# Nanobody design against UPF0235 protein CFH03_01348

The target was UPF0235 protein CFH03_01348, from unclassified Alphaproteobacteria.

Target sequence: MADSSPFSKAPGGTFLNLRLTPKASENRIGPVVTDADGEAVLKVAVTAPPEDGKANKAMIKLLAQSWRLPKIALSVKKGATGQRKTLLIDAPVAELLKRVDKNS

Starting nanobody, numbered sequentially: QVQLAESGGGLVQPGGSLRLSCSASGGTSRIKAMGWYRQAPGKQRELVASINIGSSGKTNYADSVKGRFTISRDNVEKRVYLEMNNLKPEDTAVYYCNAATVVRAYWGQGTQVTVSS

The two are predicted to dock like this:
Amino acid sequence: MADSSPFSKAPGGTFLNLRLTPKASENRIGPVVTDADGEAVLKVAVTAPPEDGKANKAMIKLLAQSWRLPKIALSVKKGATGQRKTLLIDAPVAELLKRVDKNS
Amino acid sequence: QVQLAESGGGLVQPGGSLRLSCSASGGTSRIKAMGWYRQAPGKQRELVASINIGSSGKTNYADSVKGRFTISRDNVEKRVYLEMNNLKPEDTAVYYCNAATVVRAYWGQGTQVTVSS
């Protein structure tokens, strides 16, 4: 069984598959889990509610601060209204993974 | 790389007990959670139990095993245990040890658990 990562190379950056939980008791990044479809996703929790994109904005703020990236480097490419999302991150995958390991 | 070694599977009668063990070696300092998934023939792999590695020790269980299975850990040796009690035929599956960081998951080779009369 091959090891799985929610991070993958994208044109001009990195794709990140994640599952966002809004209204959590605290902000949290990780761990990686395997969803029912067999895909690796990064769990992310934010205290913000889901309405009007608030949870998405809080997620981007949390990840940007933790990984020392500008907020504009992160954008939602799939799943804007669902919990399963794909982000595009404007950083090479190798450099991003170093930041994630160091700061998470 | 993290390597996982599983043990403890086998054949047991309904109502019986088994204890699975999994040890992690290699670059283990970044592991945030360890646990067990299982996969029965023709079914998707499902989470059985997980435990956070670090100060919280928070556990999670599938509804189908709550009250019967207990996950525990030994952080000194980077090892987790799954105590399985009151086993039922529907618990029959290959059980996979799992370790997860914030960047990827690692898997063991799997150990067969068979619950049959």

All complexes were modeled, so the structures and binding outcomes are predictions, not measurements.

## 1. V103A and Y106T

In the binder's CDR3, V103 lay against the target's helix at L97, V100 and D101, while Y106 touched target D3. With both mutations applied, predicted binding stayed about level, and the starting design remained the baseline. A103 lost the helix contacts but kept its backbone hydrogen bond to target S5. New polar links, from T106 to target D3 and from binder R104 to target D101, may have compensated.

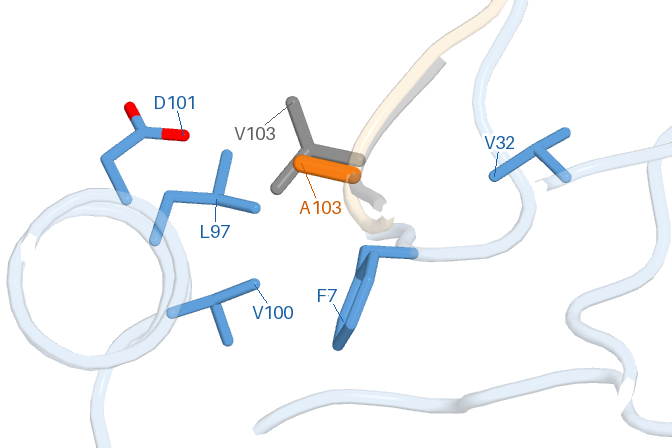
V103A near target L97, V100 and D101, with the old side chain gray, the new one orange and target residues blue. The close-ups each come from a single predicted structure, whose polar contacts are dashed; a bond that most other predictions lack is treated as absent in the text.

## 2. R30N and A100F

R30 in CDR1 rested on target D101, and A100 in CDR3 on target V32. Checked in silico, the pair looked like a major downgrade. No reliable pose emerged. Phenylalanine may have crowded the target's strand, while asparagine gave up a positive charge near an aspartate.

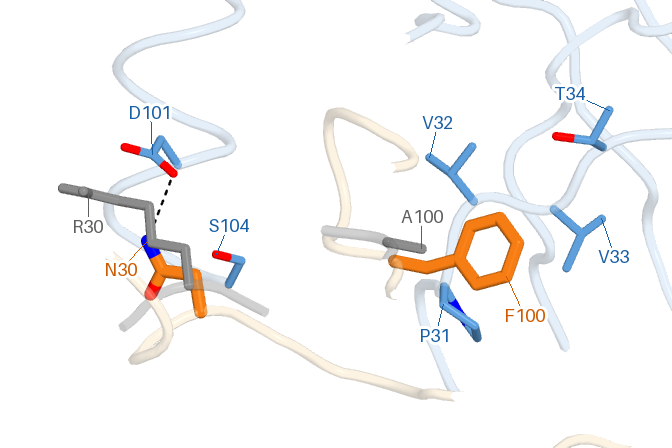
A100F and R30N with target P31, V32 and D101.

## 3. R104L and Y106L

These CDR3 positions met the target's N-terminal loop, R104 at S5 and Y106 at D3. The variant's predicted grip loosened. Its placement was uncertain, but two leucines plausibly made poor partners for this polar stretch.

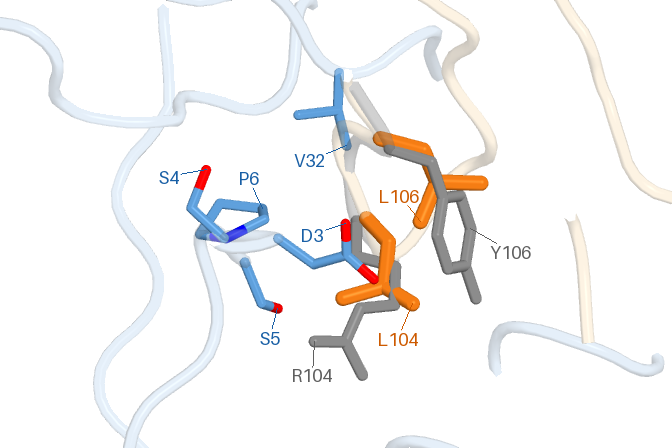
R104L and Y106L beside target D3, S4 and S5.

## 4. R104P and Y106G

The same two residues, which touched target S5 and D3, became proline and glycine. Binding was predicted to fall sharply. The complex could not be modeled with confidence. Proline's rigidity and glycine's flexibility may have disturbed the backbone around binder A105, which had hydrogen-bonded to target S4.

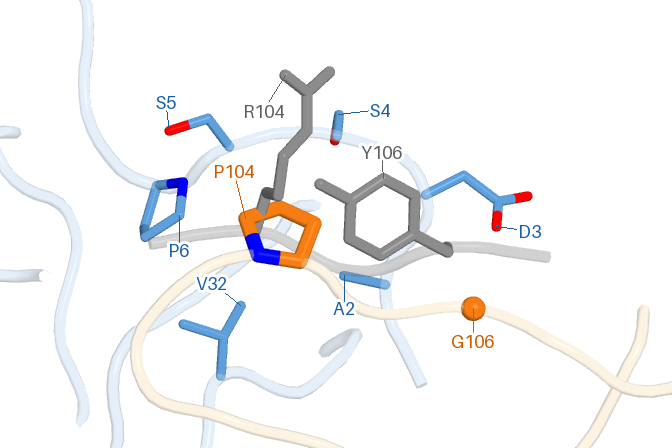
R104P and Y106G along target residues A2 to P6.

## 5. A100P and R104K

The binder's A100 contacted target V32, and R104 contacted target S5. In simulation, these mutations amounted to a large step down. No dependable pose was found. Lysine preserved the charge, so a proline distorting the neighboring T101's backbone bond to target V32 was one possibility, and loss of arginine's particular shape another.

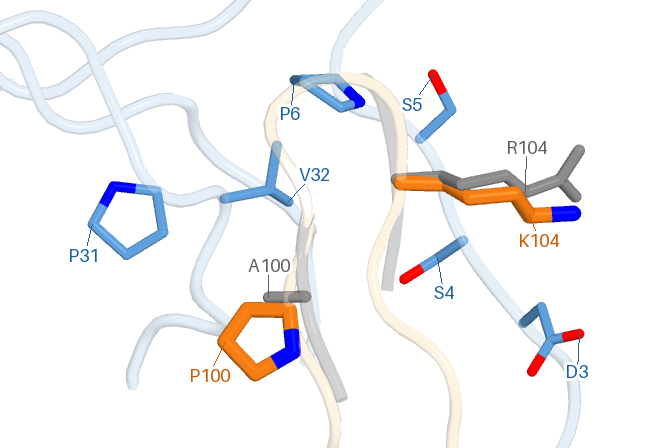
R104K and A100P with target S5, P31 and V32.

## 6. A33D and A105F

A33 in CDR1 sat against target P31, and A105 in CDR3 paired backbone to backbone with target S4. The modeled hold on the target weakened greatly. With no settled pose, the cause was unclear, though a charge beside proline or a bulky ring in alanine's place could each have been costly.

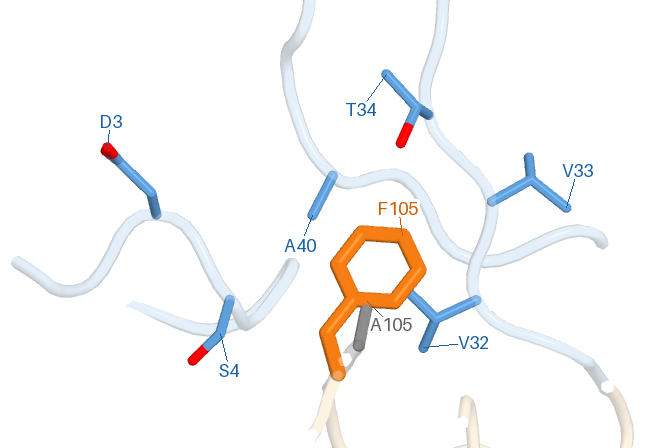
A105F near target S4, V32 and T34.

## 7. V102I and R104F

V102 in CDR3 touched target V100 and S104, while R104 leaned on target S5. When both were mutated, predicted binding went down. The variant had no clear position on the target. Isoleucine's extra bulk may have fitted badly, or phenylalanine may have suited the polar loop poorly.

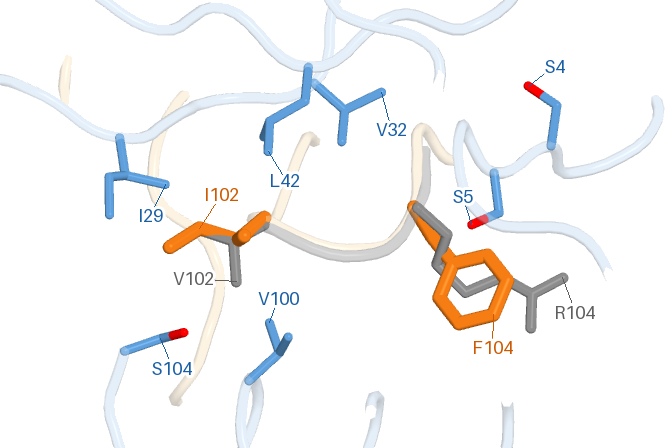
V102I and R104F with target S5, V100 and S104.

## 8. V102W and R104S

These mutations again replaced the binder residues facing target V100 and S104 (V102) and target S5 (R104). The computed result was a steep downgrade. No trustworthy pose resulted. Tryptophan was perhaps too large for the space beside the helix, and serine lacked arginine's reach and charge.

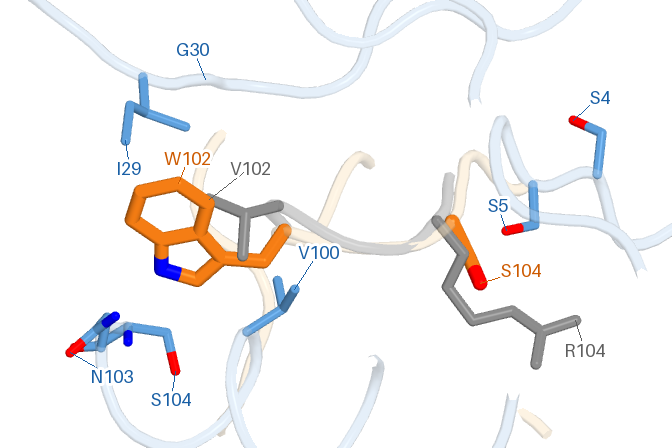
V102W and R104S with target S5, I29, V100 and S104.

## 9. A105W and Y106T

The binder's A105 made a backbone bond to target S4, and Y106 lay on target D3. The expected grip of this variant slackened, and its pose was unresolved. Y106T had been tolerated in variant 1, which cast suspicion on the bulky tryptophan without isolating it.

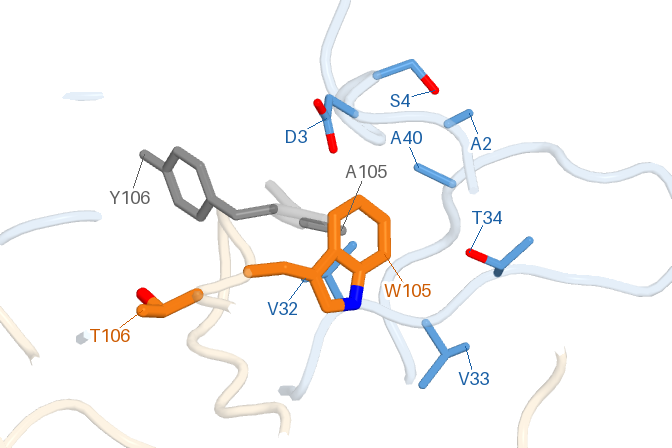
A105W and Y106T near target D3, S4, V32 and T34.

## 10. V102I and Y106N

V102 rested on target V100 and S104, and Y106 on target D3. With these two mutations, binding was predicted to drop. Yet I102 additionally reached target L42, N106 still touched target D3, and binder W107 gained a backbone hydrogen bond to that aspartate. The contacts did not explain the decline.

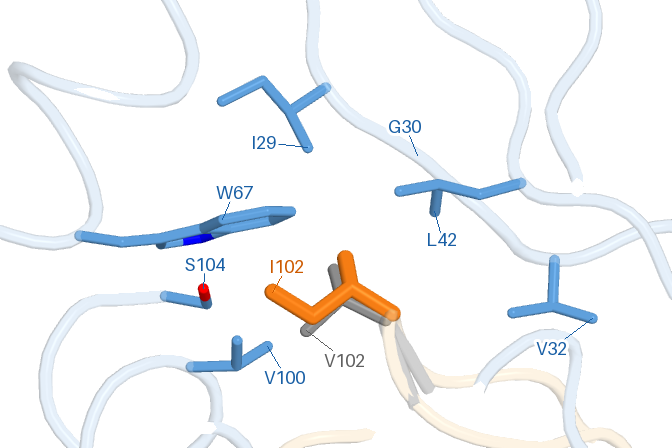
V102I among target L42, V100 and S104.

## 11. V102L and V103I

Both CDR3 valines faced the target's helix: V102 touched V100 and the adjoining S104, and V103 touched L97, V100 and D101. Checked computationally, the pair looked like an upgrade and became the baseline.

I103 kept its contacts and added target F7. L102 lightly brushed a broad, mostly nonpolar patch, including target F7, I29, V32, L42 and V100. Slightly larger aliphatic side chains may have filled the space between strands and helix better, though neither mutation was tested alone.

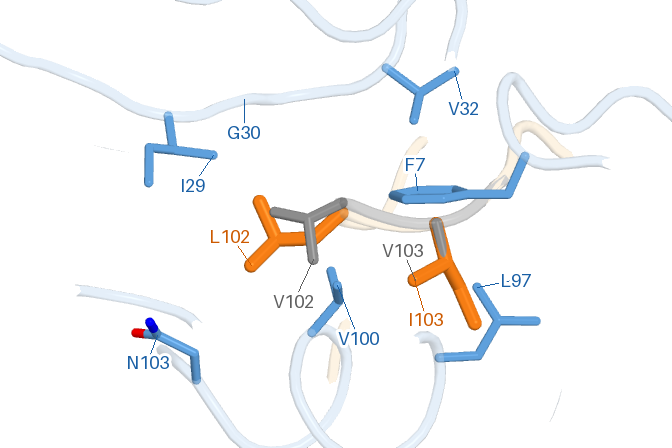
V103I and V102L with target F7, I29, V32, L97 and V100.

## 12. L102F and I103V

The binder's L102 grazed that nonpolar patch, and I103 lay against target F7, L97, V100 and D101. The variant's modeled hold weakened. V103 retained the same partners, while F102 settled on target I29, G30, P31 and S104, and binder A33 lost target P31. The ring may have nudged CDR1 away, although the smaller valine could also have contributed.

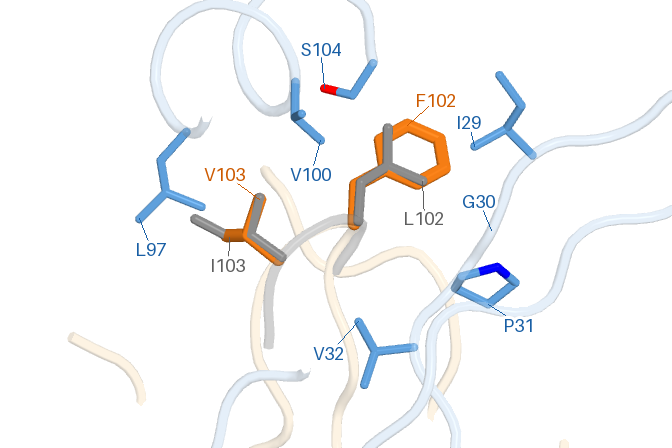
I103V and L102F with target I29, P31, L97 and V100.

## 13. K32H and R104E

K32 in CDR1 only skimmed target P31 and S104, and R104 touched target S5. Applying both mutations lowered predicted binding. The new residues kept those contacts, but the binder's framework residues R45, Y96 and W107 all lost target M1. Glutamate near target D3 may have repelled the N-terminal loop.

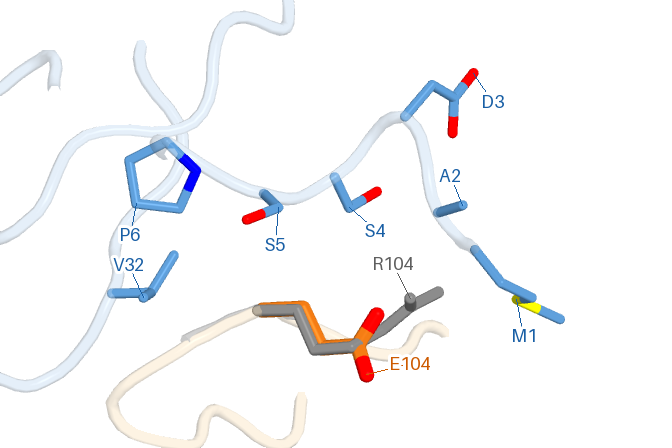
R104E beside target residues M1 to P6.

## 14. N52S and A105Q

N52 in CDR2 had no consistent contact with the target, and A105 was bonded through its backbone to target S4. In silico, this variant came out ahead, and it became the baseline.

S52 likewise made no lasting contact. Q105 kept the backbone bond, added hydrogen bonds to target S4 and T34, and lay against target V32. A slender polar side chain bridging loop and strand was a plausible explanation, though the mutations were not separated.

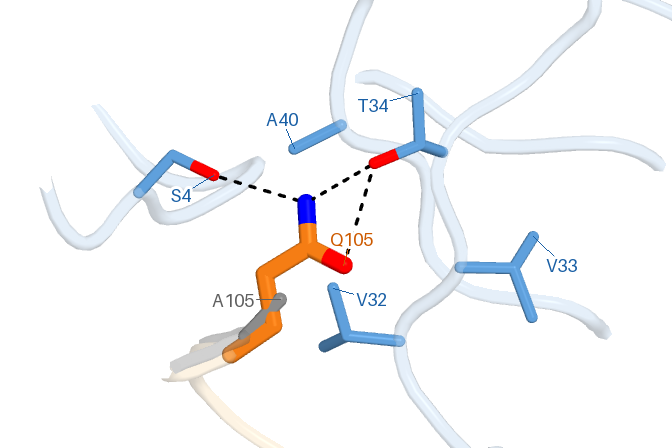
A105Q with target S4, V32 and T34.

## 15. L102F and I103P

L102 lightly touched the target's nonpolar patch, while I103 contacted target F7 and the helix and made a backbone hydrogen bond to target S5. The predicted grip loosened drastically, and no convincing pose remained. Proline has no backbone NH and restricts the chain, so it may have broken the link to S5. F102 had also been part of the decline in variant 12.

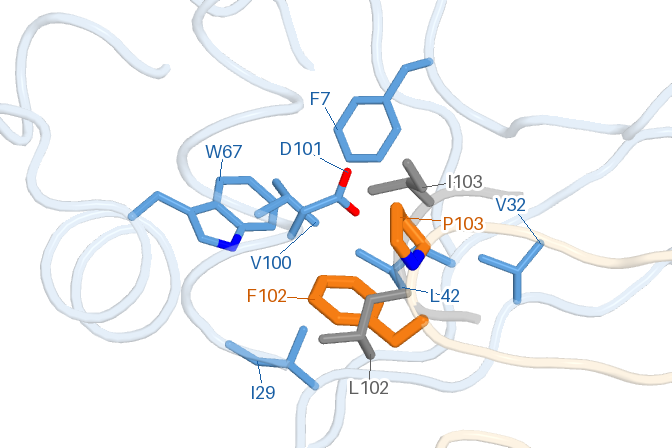
I103P and L102F near target F7, I29, V100 and D101.

## 16. A100G and I103S

The binder's A100 touched target V32, and I103 lay against target F7, L97, V100 and D101. With these mutations, predicted binding rose, making this the new baseline.

G100 only grazed target P31 and V32. S103 kept the backbone bond to target S5 and traded nonpolar packing for a hydrogen bond to target D101. Binder Q105 gained a bond to the backbone of target T34, while R30 lost one to the backbone of target D101. The smaller residues may together have let CDR3 seat more comfortably.

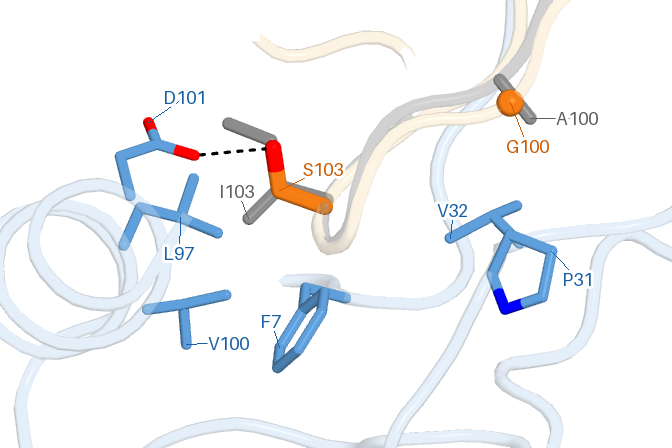
I103S and A100G with target P31, V32 and D101.

## 17. L102M and S103L

In this baseline, L102 touched target S104, and S103 hydrogen-bonded to target D101 and S5. The computed comparison looked like a wash, so the baseline stayed.

M102 added target I29 and G30, and L103 exchanged the D101 hydrogen bond for packing on the helix. Elsewhere, binder Q105 gained contacts with target D3 and S4, but A33 lost target P31 and R45 lost target M1. The gains and losses apparently balanced.

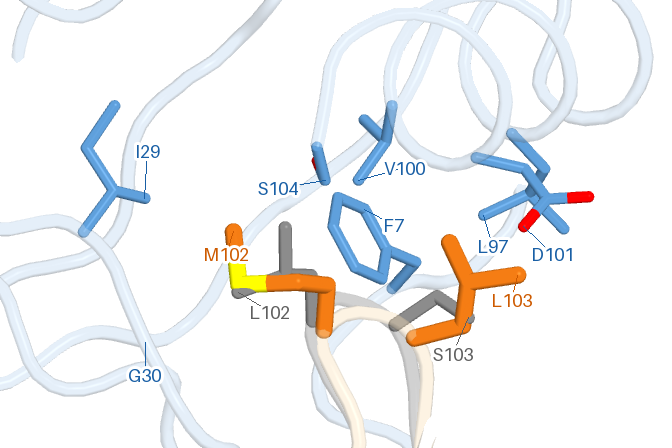
S103L and L102M with target I29, L97, V100 and D101.

## 18. K32P and R104D

The binder's K32 touched target S104, and R104 lay along target S4 and S5. The variant's expected grip fell away sharply, with no credible pose. Proline may have reshaped CDR1, and aspartate put a negative charge near the target's acidic N-terminal loop.

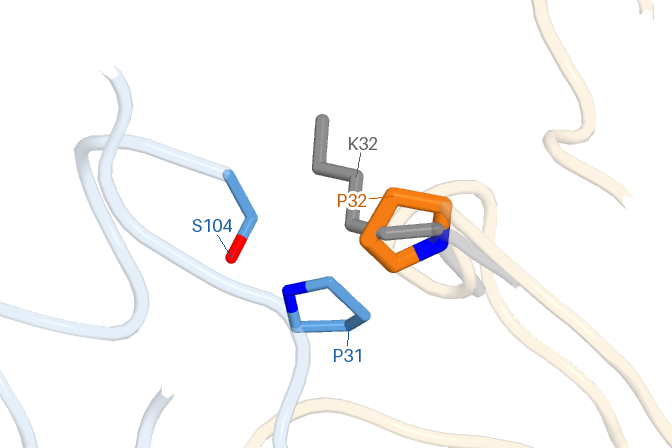
K32P near target P31 and S104, with the variant laid onto the baseline's pose.

## Final design and target preferences

Variant 16 was the best overall, carrying N52S, A100G, V102L, V103S and A105Q. It was predicted to bind far better than the starting design, with a confidently modeled interface.

Final sequence: QVQLAESGGGLVQPGGSLRLSCSASGGTSRIKAMGWYRQAPGKQRELVASISIGSSGKTNYADSVKGRFTISRDNVEKRVYLEMNNLKPEDTAVYYCNAGTLSRQYWGQGTQVTVSS

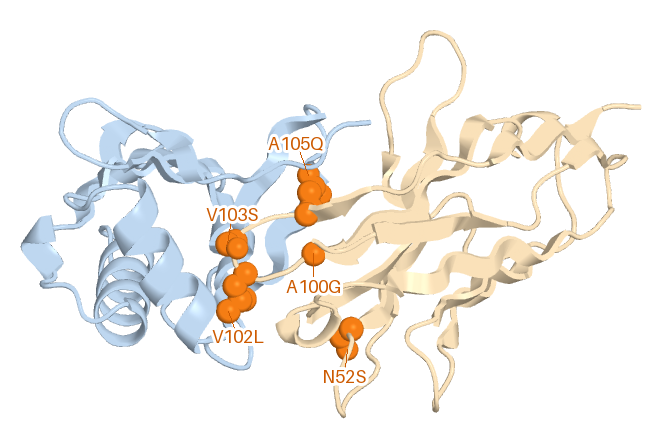
The final complex, with the target pale blue, the binder pale orange and side chains that differ from the start as orange spheres.

The predictions favored a CDR3 anchored by backbone hydrogen bonds, from binder T101 to target V32, S103 to target S5, and Q105 to target S4. Around it, binder R30 formed a salt bridge with target D101, A33 met target P31, and framework residues Y37, R45, Y96 and W107 held target T34 and M1.

Because mutations came in pairs, the side-chain preferences remained inferences. The models favored a tiny residue at binder position 100, leucine or possibly methionine at 102, and glutamine at 105 to link the target's loop and strand. Position 103 accepted either an aliphatic residue against the helix or a serine bonding to target D101. Arginine was best kept at 104, since every variant replacing it fared worse, and tyrosine at 106 was never clearly bettered. The predictions argued against aromatic rings at 100, 102 and 105, acidic residues at 33 and 104, and proline at 32, 100, 103 and 104.